Client: The target is a DUF2017 family protein from Actinomycetota: MTARFHTRRDRGLEITLSPAEVELLRSLPEELRALYESPRGTDAAHARLFPPAYFDPVEREAEQEWQAAIHPELLRQRLEALDALTRTLDGVEERRGRMKVILTAEQVDAWLAVLNDARLTLGVRLNITEDFEPVALDPANEEAAAYAAYAWLTYLEDEMVQALIGETF

The starting minibinder is: SRERMVRALRRVIEALEEVFSTGDKEVAKRGIEIAIDAAYEYGRLLDPDYSKVNAKLAVYLMLVDPEPFEAFKAEYERVKRQ

The predicted pose of the binder on its target:
């Protein structure tokens, strides 16, 4: 477990992954980009990632002004994080069935942002709550594969954050 | 409940301010744990699907970047005014 996550100087991180785990990560950018660029109001996952600033219907104009002023920057930041994750995965080489990913602090931040969005998106798709209890899943079941991906993304994000918190303090 | 929200937000802020000011590693570790638990309590009050991983991420970002922490303090002031 600890052998998979090694902190580096200046909040960098070294992660050892299997080819299957890298393949899962490589599958995220195209799906998330489509979601990020989708029209507001067409997808519950989009709303989860880009929640409104003003909830009350009488504040509709304030909400529209907020969205026009802020959303383009939020979208840009997410697209930049996707590009950064893609680039870090393009350079990964397999050695003895393991793939080592070396991340700078900026790349760590990009990975955490993307992983969190991916996990939240799957949570919406699967209607998962915090009290969700994983069950034994048949790998051939399409929904089962999504649950496994959700669990693994949760594990990866948690391990990354835990390693970084432990190194910093 | 609003009182619980205000208390949870305040507890996060106070714990992290102690983390930033202390030179004692054990005090900082306890402060981080307190901040995570309080952030989790706050997040669950707003979103029953909020997870412990979300709380850990939020605290980590506040530890390493001033902008998230300033945003969190602004949220506290907003909720307190209601």
């Amino acid at each position: 477990m600890t052998a998979r996550f090694h902190t580096r100087r200046d909040r960098g991180l070294e992660i050892t992954l299997s080819p299957a785990e890298v393949e899962l990560l490589r599958s995220l950018p195209e799906e998330l980009r489509a979601l990020y660029e989708s029209p507001r109001g067409t997808d519950a996952a989009h709303a989860r990632l880009f929640p409104p600033a003003y909830f009350d219907p009488v504040e509709r104009e304030a909400e529209q002004e907020w969205q026009a002023a802020i959303h383009p920057e939020l979208l840009r930041q997410r697209l930049e994080a996707l590009d950064a994750l893609t680039r870090t995965l393009d350079g990964v080489e397999e050695r003895r069935g393991r793939m080592k990913v070396i991340l700078t602090a900026e790349q760590v931040d990009a990975w955490l942002a993307v992983l969190n969005d991916a996990r939240l998106t799957l949570g919406v798709r699967l209607n998962i709550t915090e009290d969700f209890e994983p069950v034994a899943l048949d790998p051939a079941n399409e929904e089962a594969a999504a649950y496994a991906a959700y669990a693994w993304l949760t594990y990866l994000e948690d391990e990354m954050v835990q390693a970084l918190i432990g190194e910093t303090f | 409940s609003r009182e619980r929200m205000v208390r949870a937000l305040r507890r996060v802020i106070e714990a992290l301010e102690e983390v930033f000011s202390t030179g004692d590693k054990e005090v900082a570790k306890r402060g981080i744990e307190i901040a995570i638990d309080a952030a989790y309590e706050y997040g669950r009050l707003l979103d029953p699907d909020y997870s412990k991983v979300n709380a850990k991420l939020a605290v980590y970002l506040m530890l390493v970047d001033p902008e998230p922490f300033e945003a969190f303090k602004a949220e506290y002031e907003r909720v307190k005014r209601q």

Consultant: Every structure and binding outcome here is predicted, and none is measured.

Client: What does S51R+L57F do? In the binder, loop residue Ser51 hydrogen-bonds to target Arg119, and Leu57 in helix 3 rests against target Leu112 and Val161.

Consultant: Predicted binding is reduced, so the starting design remains the parent. The variant cannot be placed reliably on the target. Either larger side chain might crowd the interface, but their effects cannot be separated.

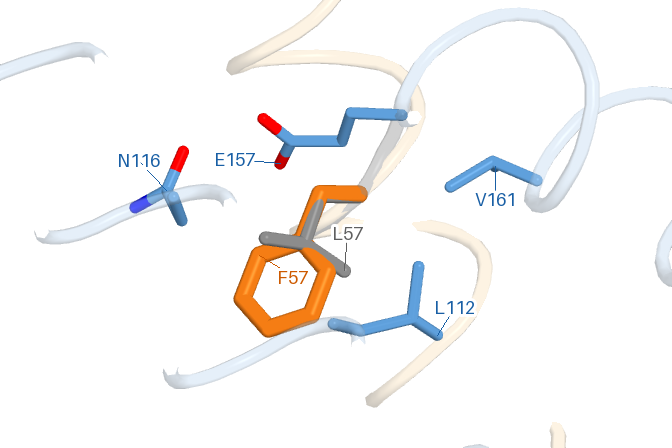
L57F is overlaid on the parent's pose near target Leu112, Asn116, Glu157 and Val161, with the old side chain gray, the new orange and target residues blue. Dashes in these pictures mark polar contacts in a single prediction; the text goes by what most predictions agree on, which may be fewer bonds.

Client: What about A28K, in helix 2, where alanine only grazes target Phe169?

Consultant: The predicted effect is positive, and this variant becomes the parent. Lys28 lies against Phe169, probably because its long hydrocarbon stem reaches the ring better than a methyl group does.

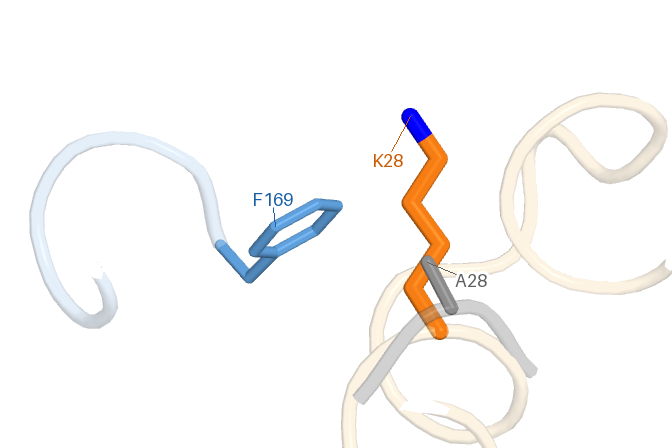
A28K is shown beside target Phe169.

Client: And Y40N? Binder Tyr40, also in helix 2, leans on target Glu130.

Consultant: That reduces predicted binding, so tyrosine stays. Asn40 makes no lasting target contact, presumably being too short. Binder Lys25 gains contact with target Phe169, but binder Arg44 loses its salt bridge to target Asp131, and binder Leu57 leaves target Leu112.

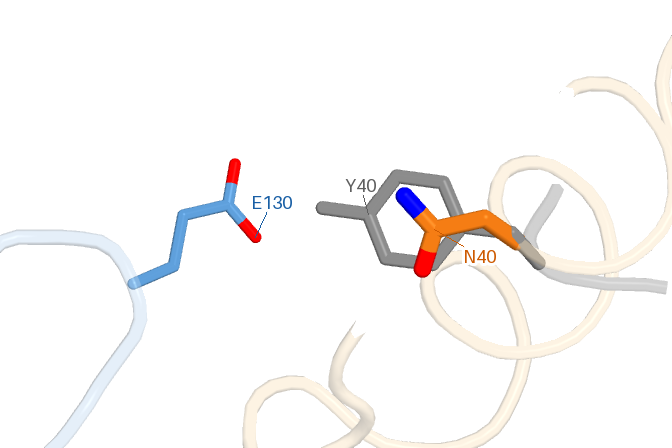
Y40N is shown with target Glu130.

Client: How does D47W+K56Y fare? The binder's loop Asp47 pairs with target Arg48, while its helix 3 Lys56 pairs with target Asp158 and hydrogen-bonds to target Gln162.

Consultant: Predicted binding is greatly reduced, and neither mutation is kept. No dependable arrangement of the complex emerges. Replacing two salt-bridging residues with bulky rings may be too disruptive, though neither can be blamed individually.

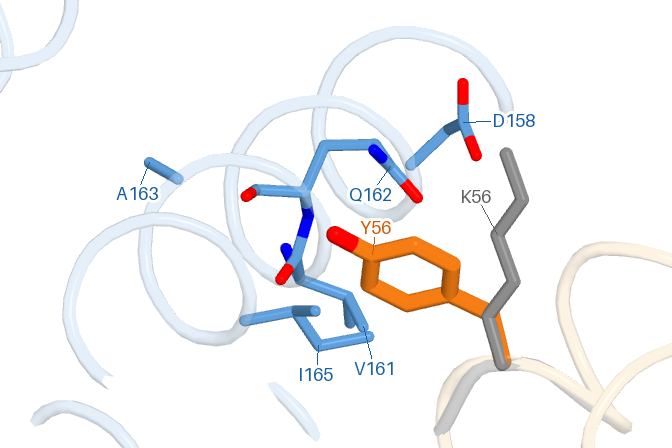
K56Y is overlaid on the parent's pose near target Asp158, Val161, Gln162 and Ile165.

Client: Suppose D47Y alone replaces that aspartate paired with target Arg48?

Consultant: The predicted effect is strongly positive, giving a new parent. Tyr47 lies against Arg48, and binder Asp49 takes over the salt bridge, although binder Arg44 loses its bridge to target Asp131. Aromatic rings suit arginine's flat, charged end, so the loop likely benefits from offering both a ring and an acid.

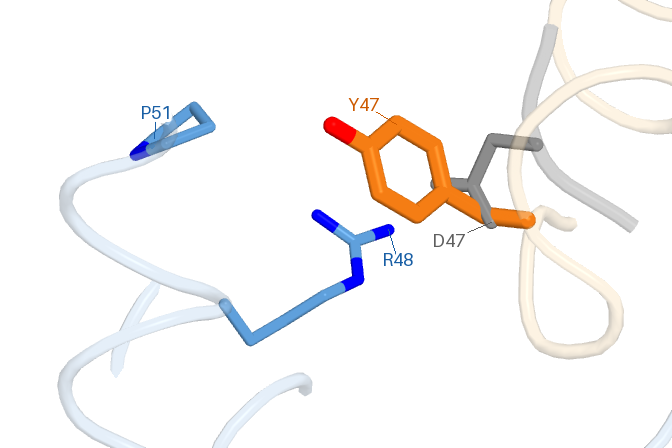
D47Y is shown with target Arg48 and Pro51.

Client: What happens with S51A+L61Q? Binder Ser51 hydrogen-bonds to target Arg119, and Leu61 in helix 3 has no consistent target partner.

Consultant: Predicted binding is improved, and both mutations join the parent. Ala51 only brushes Arg119, Gln61 still lacks a partner, and binder Lys56 settles against target Asp158. The serine's hydrogen bond appears dispensable, but the contacts do not clearly explain the gain or which mutation supplies it.

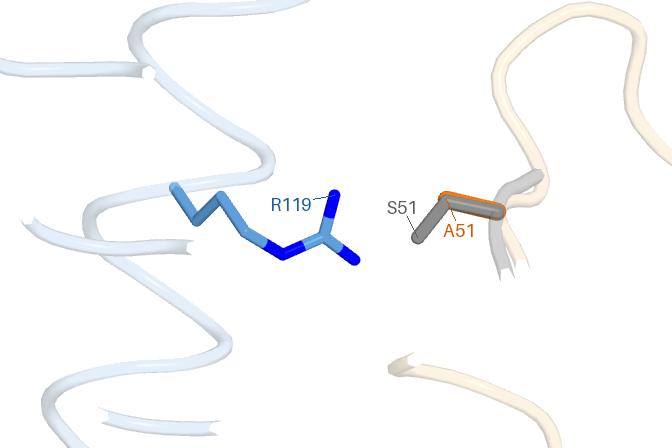
S51A is shown beside target Arg119.

Client: And P48R+L57N? The binder's loop Pro48 shares a backbone hydrogen bond with target Glu130, and its Leu57 touches target Leu112, Asn116 and Val161.

Consultant: Together they sharply reduce predicted binding, so the parent stands. The new arginine scarcely meets Glu130, and Asn57 retains only Val161. Binder Ile32, Val53 and Lys56 also lose packing. Proline's rigidity, leucine's nonpolar bulk or both may be missed.

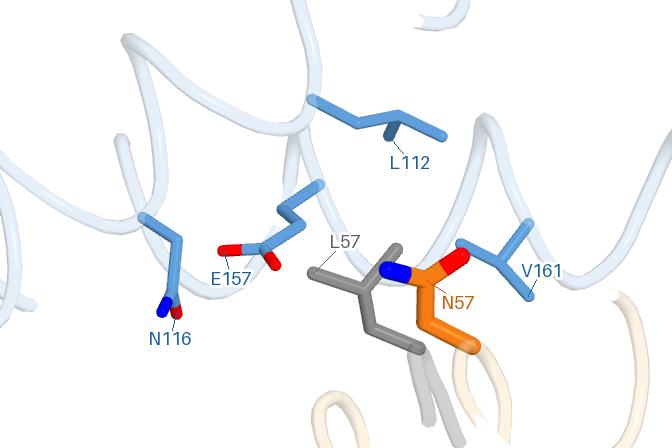
L57N is shown among target Leu112, Asn116, Glu157 and Val161.

Client: What does D65S do, at a binder loop position without a regular target contact?

Consultant: Predicted binding is essentially unchanged, and the mutation is not kept. Ser65 is similarly unengaged, which probably explains the tolerance. A hydrogen bond appears between binder Tyr60 and target Arg11, without evident benefit.

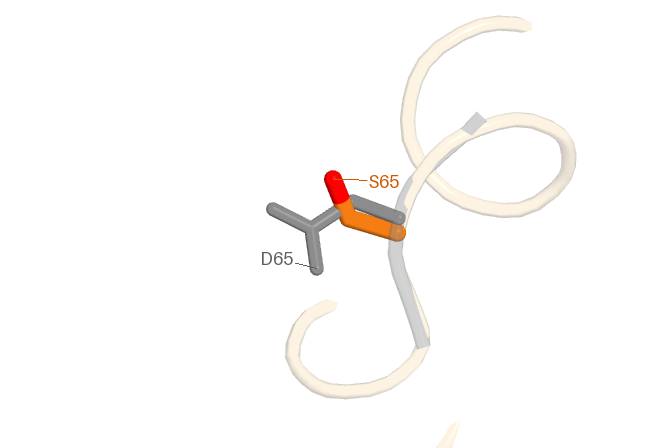
D65S is shown with no target residue close enough to draw.

Client: How about D49E? The binder's loop Asp49 sits against target Arg48 in a salt bridge.

Consultant: The predicted effect is about neutral, so Asp49 stays. Glutamate preserves both the packing and the bridge, suggesting that either acid can reach the arginine.

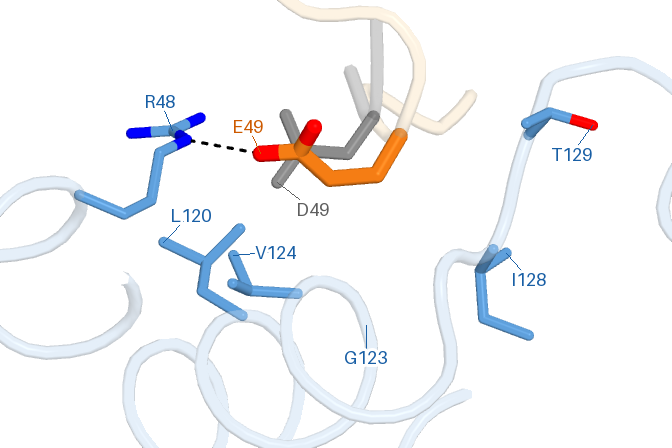
D49E is shown with target Arg48 and neighbors including Leu120 and Ile128.

Client: And Y47I, replacing the loop tyrosine that lies against target Arg48?

Consultant: Predicted binding is greatly reduced, and tyrosine is retained. Ile47 hardly reaches Arg48, while packing is lost between binder Asp49 and that arginine, and between binder Tyr60 and target Val161. A branched hydrophobic group apparently cannot substitute for tyrosine's broad ring.

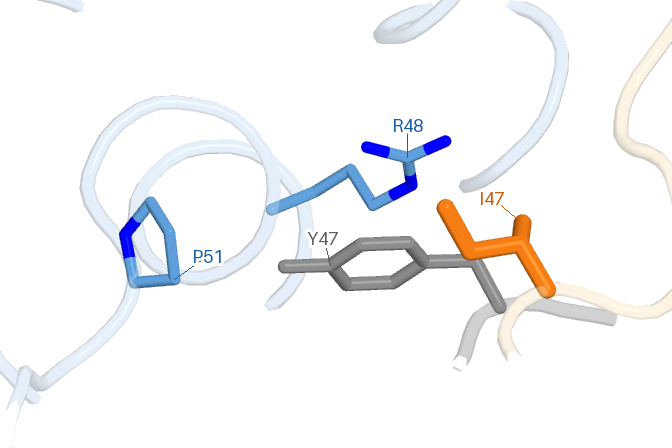
Y47I is shown with target Arg48 and Pro51.

Client: What comes of V64D? Binder Val64, in helix 3, rests against target Arg11.

Consultant: Its predicted effect is negative, so valine stays. Asp64 keeps that contact and adds a salt bridge and a backbone hydrogen bond to Arg11, but it also approaches target Asp109. Binder Asn54 loses its hydrogen bond to target Asn116. That loss and repulsion between the acids may outweigh the new bonds.

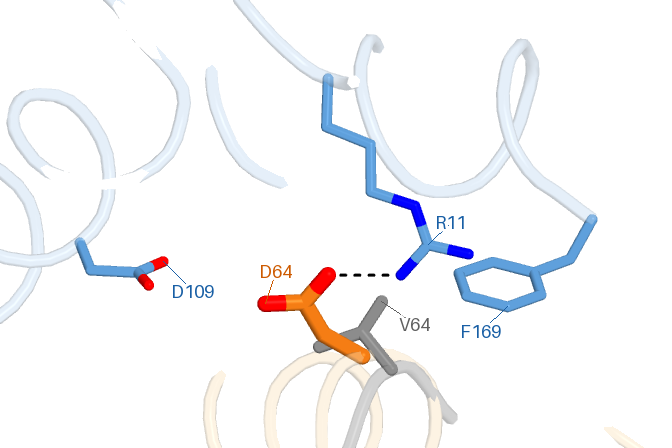
V64D is shown with target Arg11, Asp109 and Phe169.

Client: What about D49E+L57F? Binder Asp49 pairs with target Arg48, and binder Leu57 nestles among target Leu112, Asn116 and Val161.

Consultant: The predicted effect is strongly negative, and the parent stands. Glu49 keeps the salt bridge, while Phe57 touches Leu112 and Asn116 but loses Val161. Since D49E alone is about neutral, phenylalanine is the likely cause, perhaps fitting poorly where leucine fits well.

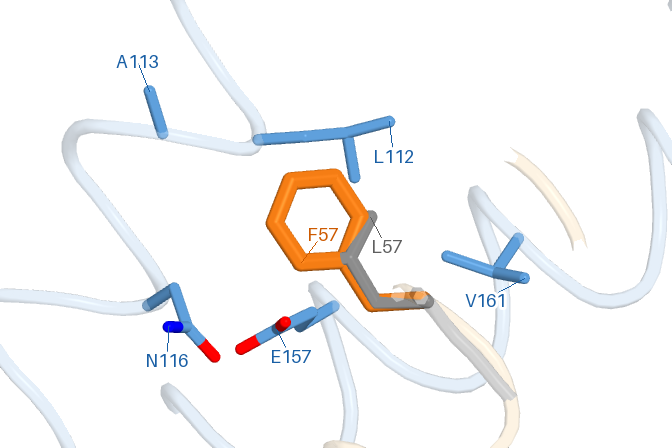
L57F is shown among target Leu112, Ala113, Asn116, Glu157 and Val161.

Client: And N54E+Q61N, both in helix 3? Asn54 hydrogen-bonds to target Asn116 and Arg119, while Gln61 has no settled target contact.

Consultant: They leave predicted binding roughly unchanged and are not carried forward. Glu54 forms salt bridges with target Arg48 and Arg119, and Asn61 remains unengaged. Other contacts shift in both directions. The new bridges may simply offset the lost hydrogen bonds.

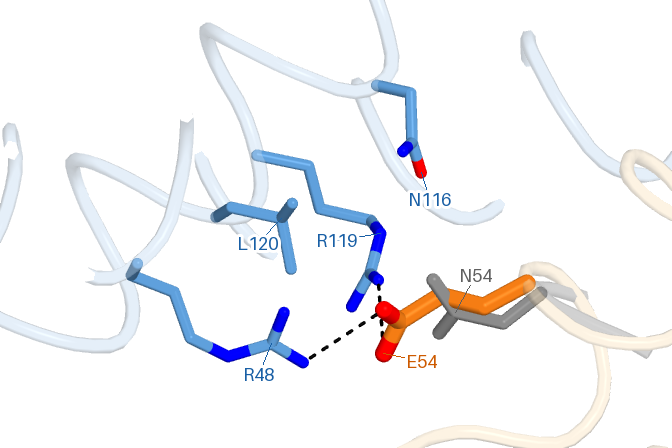
N54E is shown with target Arg48, Asn116, Arg119 and Leu120.

Client: How does Y60N+L63Y fare? In helix 3, Tyr60 covers target Leu112, Val161, Leu164 and Ile165, while Leu63 just skims that isoleucine.

Consultant: Predicted binding is severely reduced, so both are dropped. The binder's placement becomes uncertain. Losing the ring over that hydrophobic patch is a plausible cause, though added bulk at position 63 could contribute.

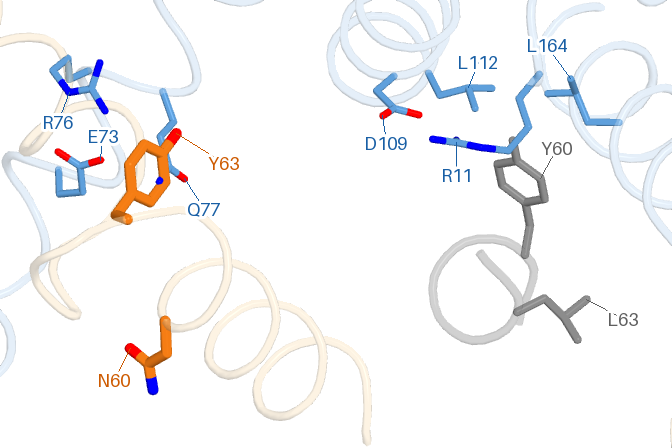
Y60N+L63Y is overlaid on the parent's pose, with target residues including Arg11, Asp109, Leu112 and Leu164.

Client: What does N54R do to the binder asparagine that hydrogen-bonds to target Asn116 and Arg119?

Consultant: It has a large negative predicted effect, and Asn54 stays. Arg54 makes only glancing contact with those partners, and binder Asp49 and Lys56 lose packing. A long, positive side chain probably sits badly beside target Arg119, where asparagine or glutamate can be accommodated.

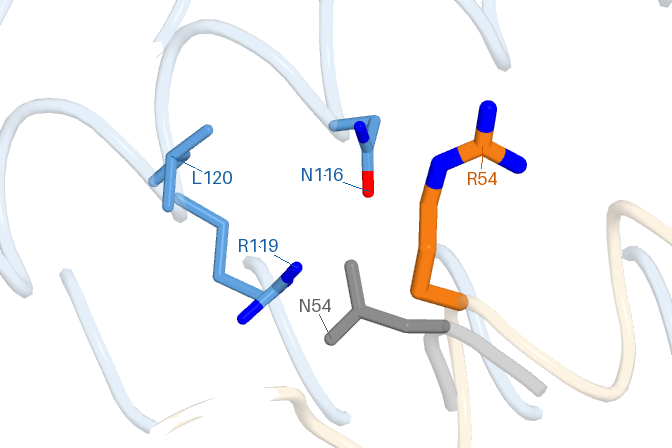
N54R is shown with target Asn116, Arg119 and Leu120.

Client: Which design is best overall?

Consultant: The one carrying A28K+D47Y+S51A+L61Q, with a confidently modelled interface and predicted binding greatly improved over the start. Its sequence is: SRERMVRALRRVIEALEEVFSTGDKEVKKRGIEIAIDAAYEYGRLLYPDYAKVNAKLAVYQMLVDPEPFEAFKAEYERVKRQ

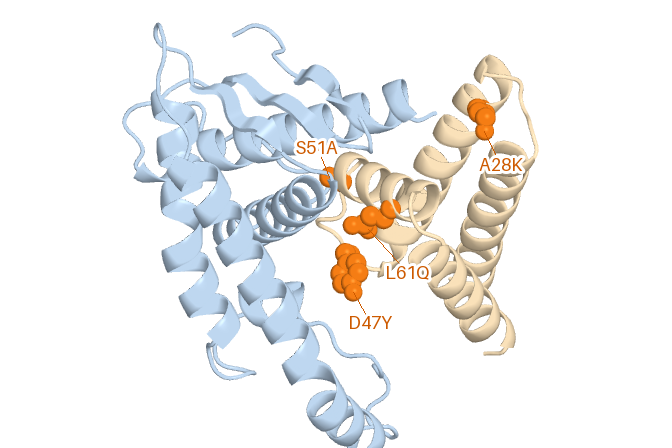
The final complex shows the target in pale blue and the binder in pale orange, with side chains changed from the start as orange spheres.

Client: So what does this target want from a binder?

Consultant: The predictions favor a hydrophobic center, with binder Leu57 and Tyr60 covering the patch around target Leu112 and Val161, and binder Ile32 meeting target Ile165 and Phe169. Polar partners flank it: binder Asn54 for target Asn116 and Arg119, and binder Lys56 for target Asp158 and Gln162. In the binder's loop, they favor tyrosine at 47 and an acid at 49, both engaging target Arg48, with Pro48's backbone meeting target Glu130. They also favor binder Lys28, Tyr40 and Val64, and Ala51 with Gln61 as a pair.

They argue against asparagine at binder position 40, isoleucine at 47, arginine at 54, aspartate at 64 and probably phenylalanine at 57. The case for preserving binder Pro48, Lys56 and Tyr60 is less direct, resting on their contacts and on paired mutations. An added salt bridge does not by itself improve predicted binding, so check what it displaces and which charges lie nearby.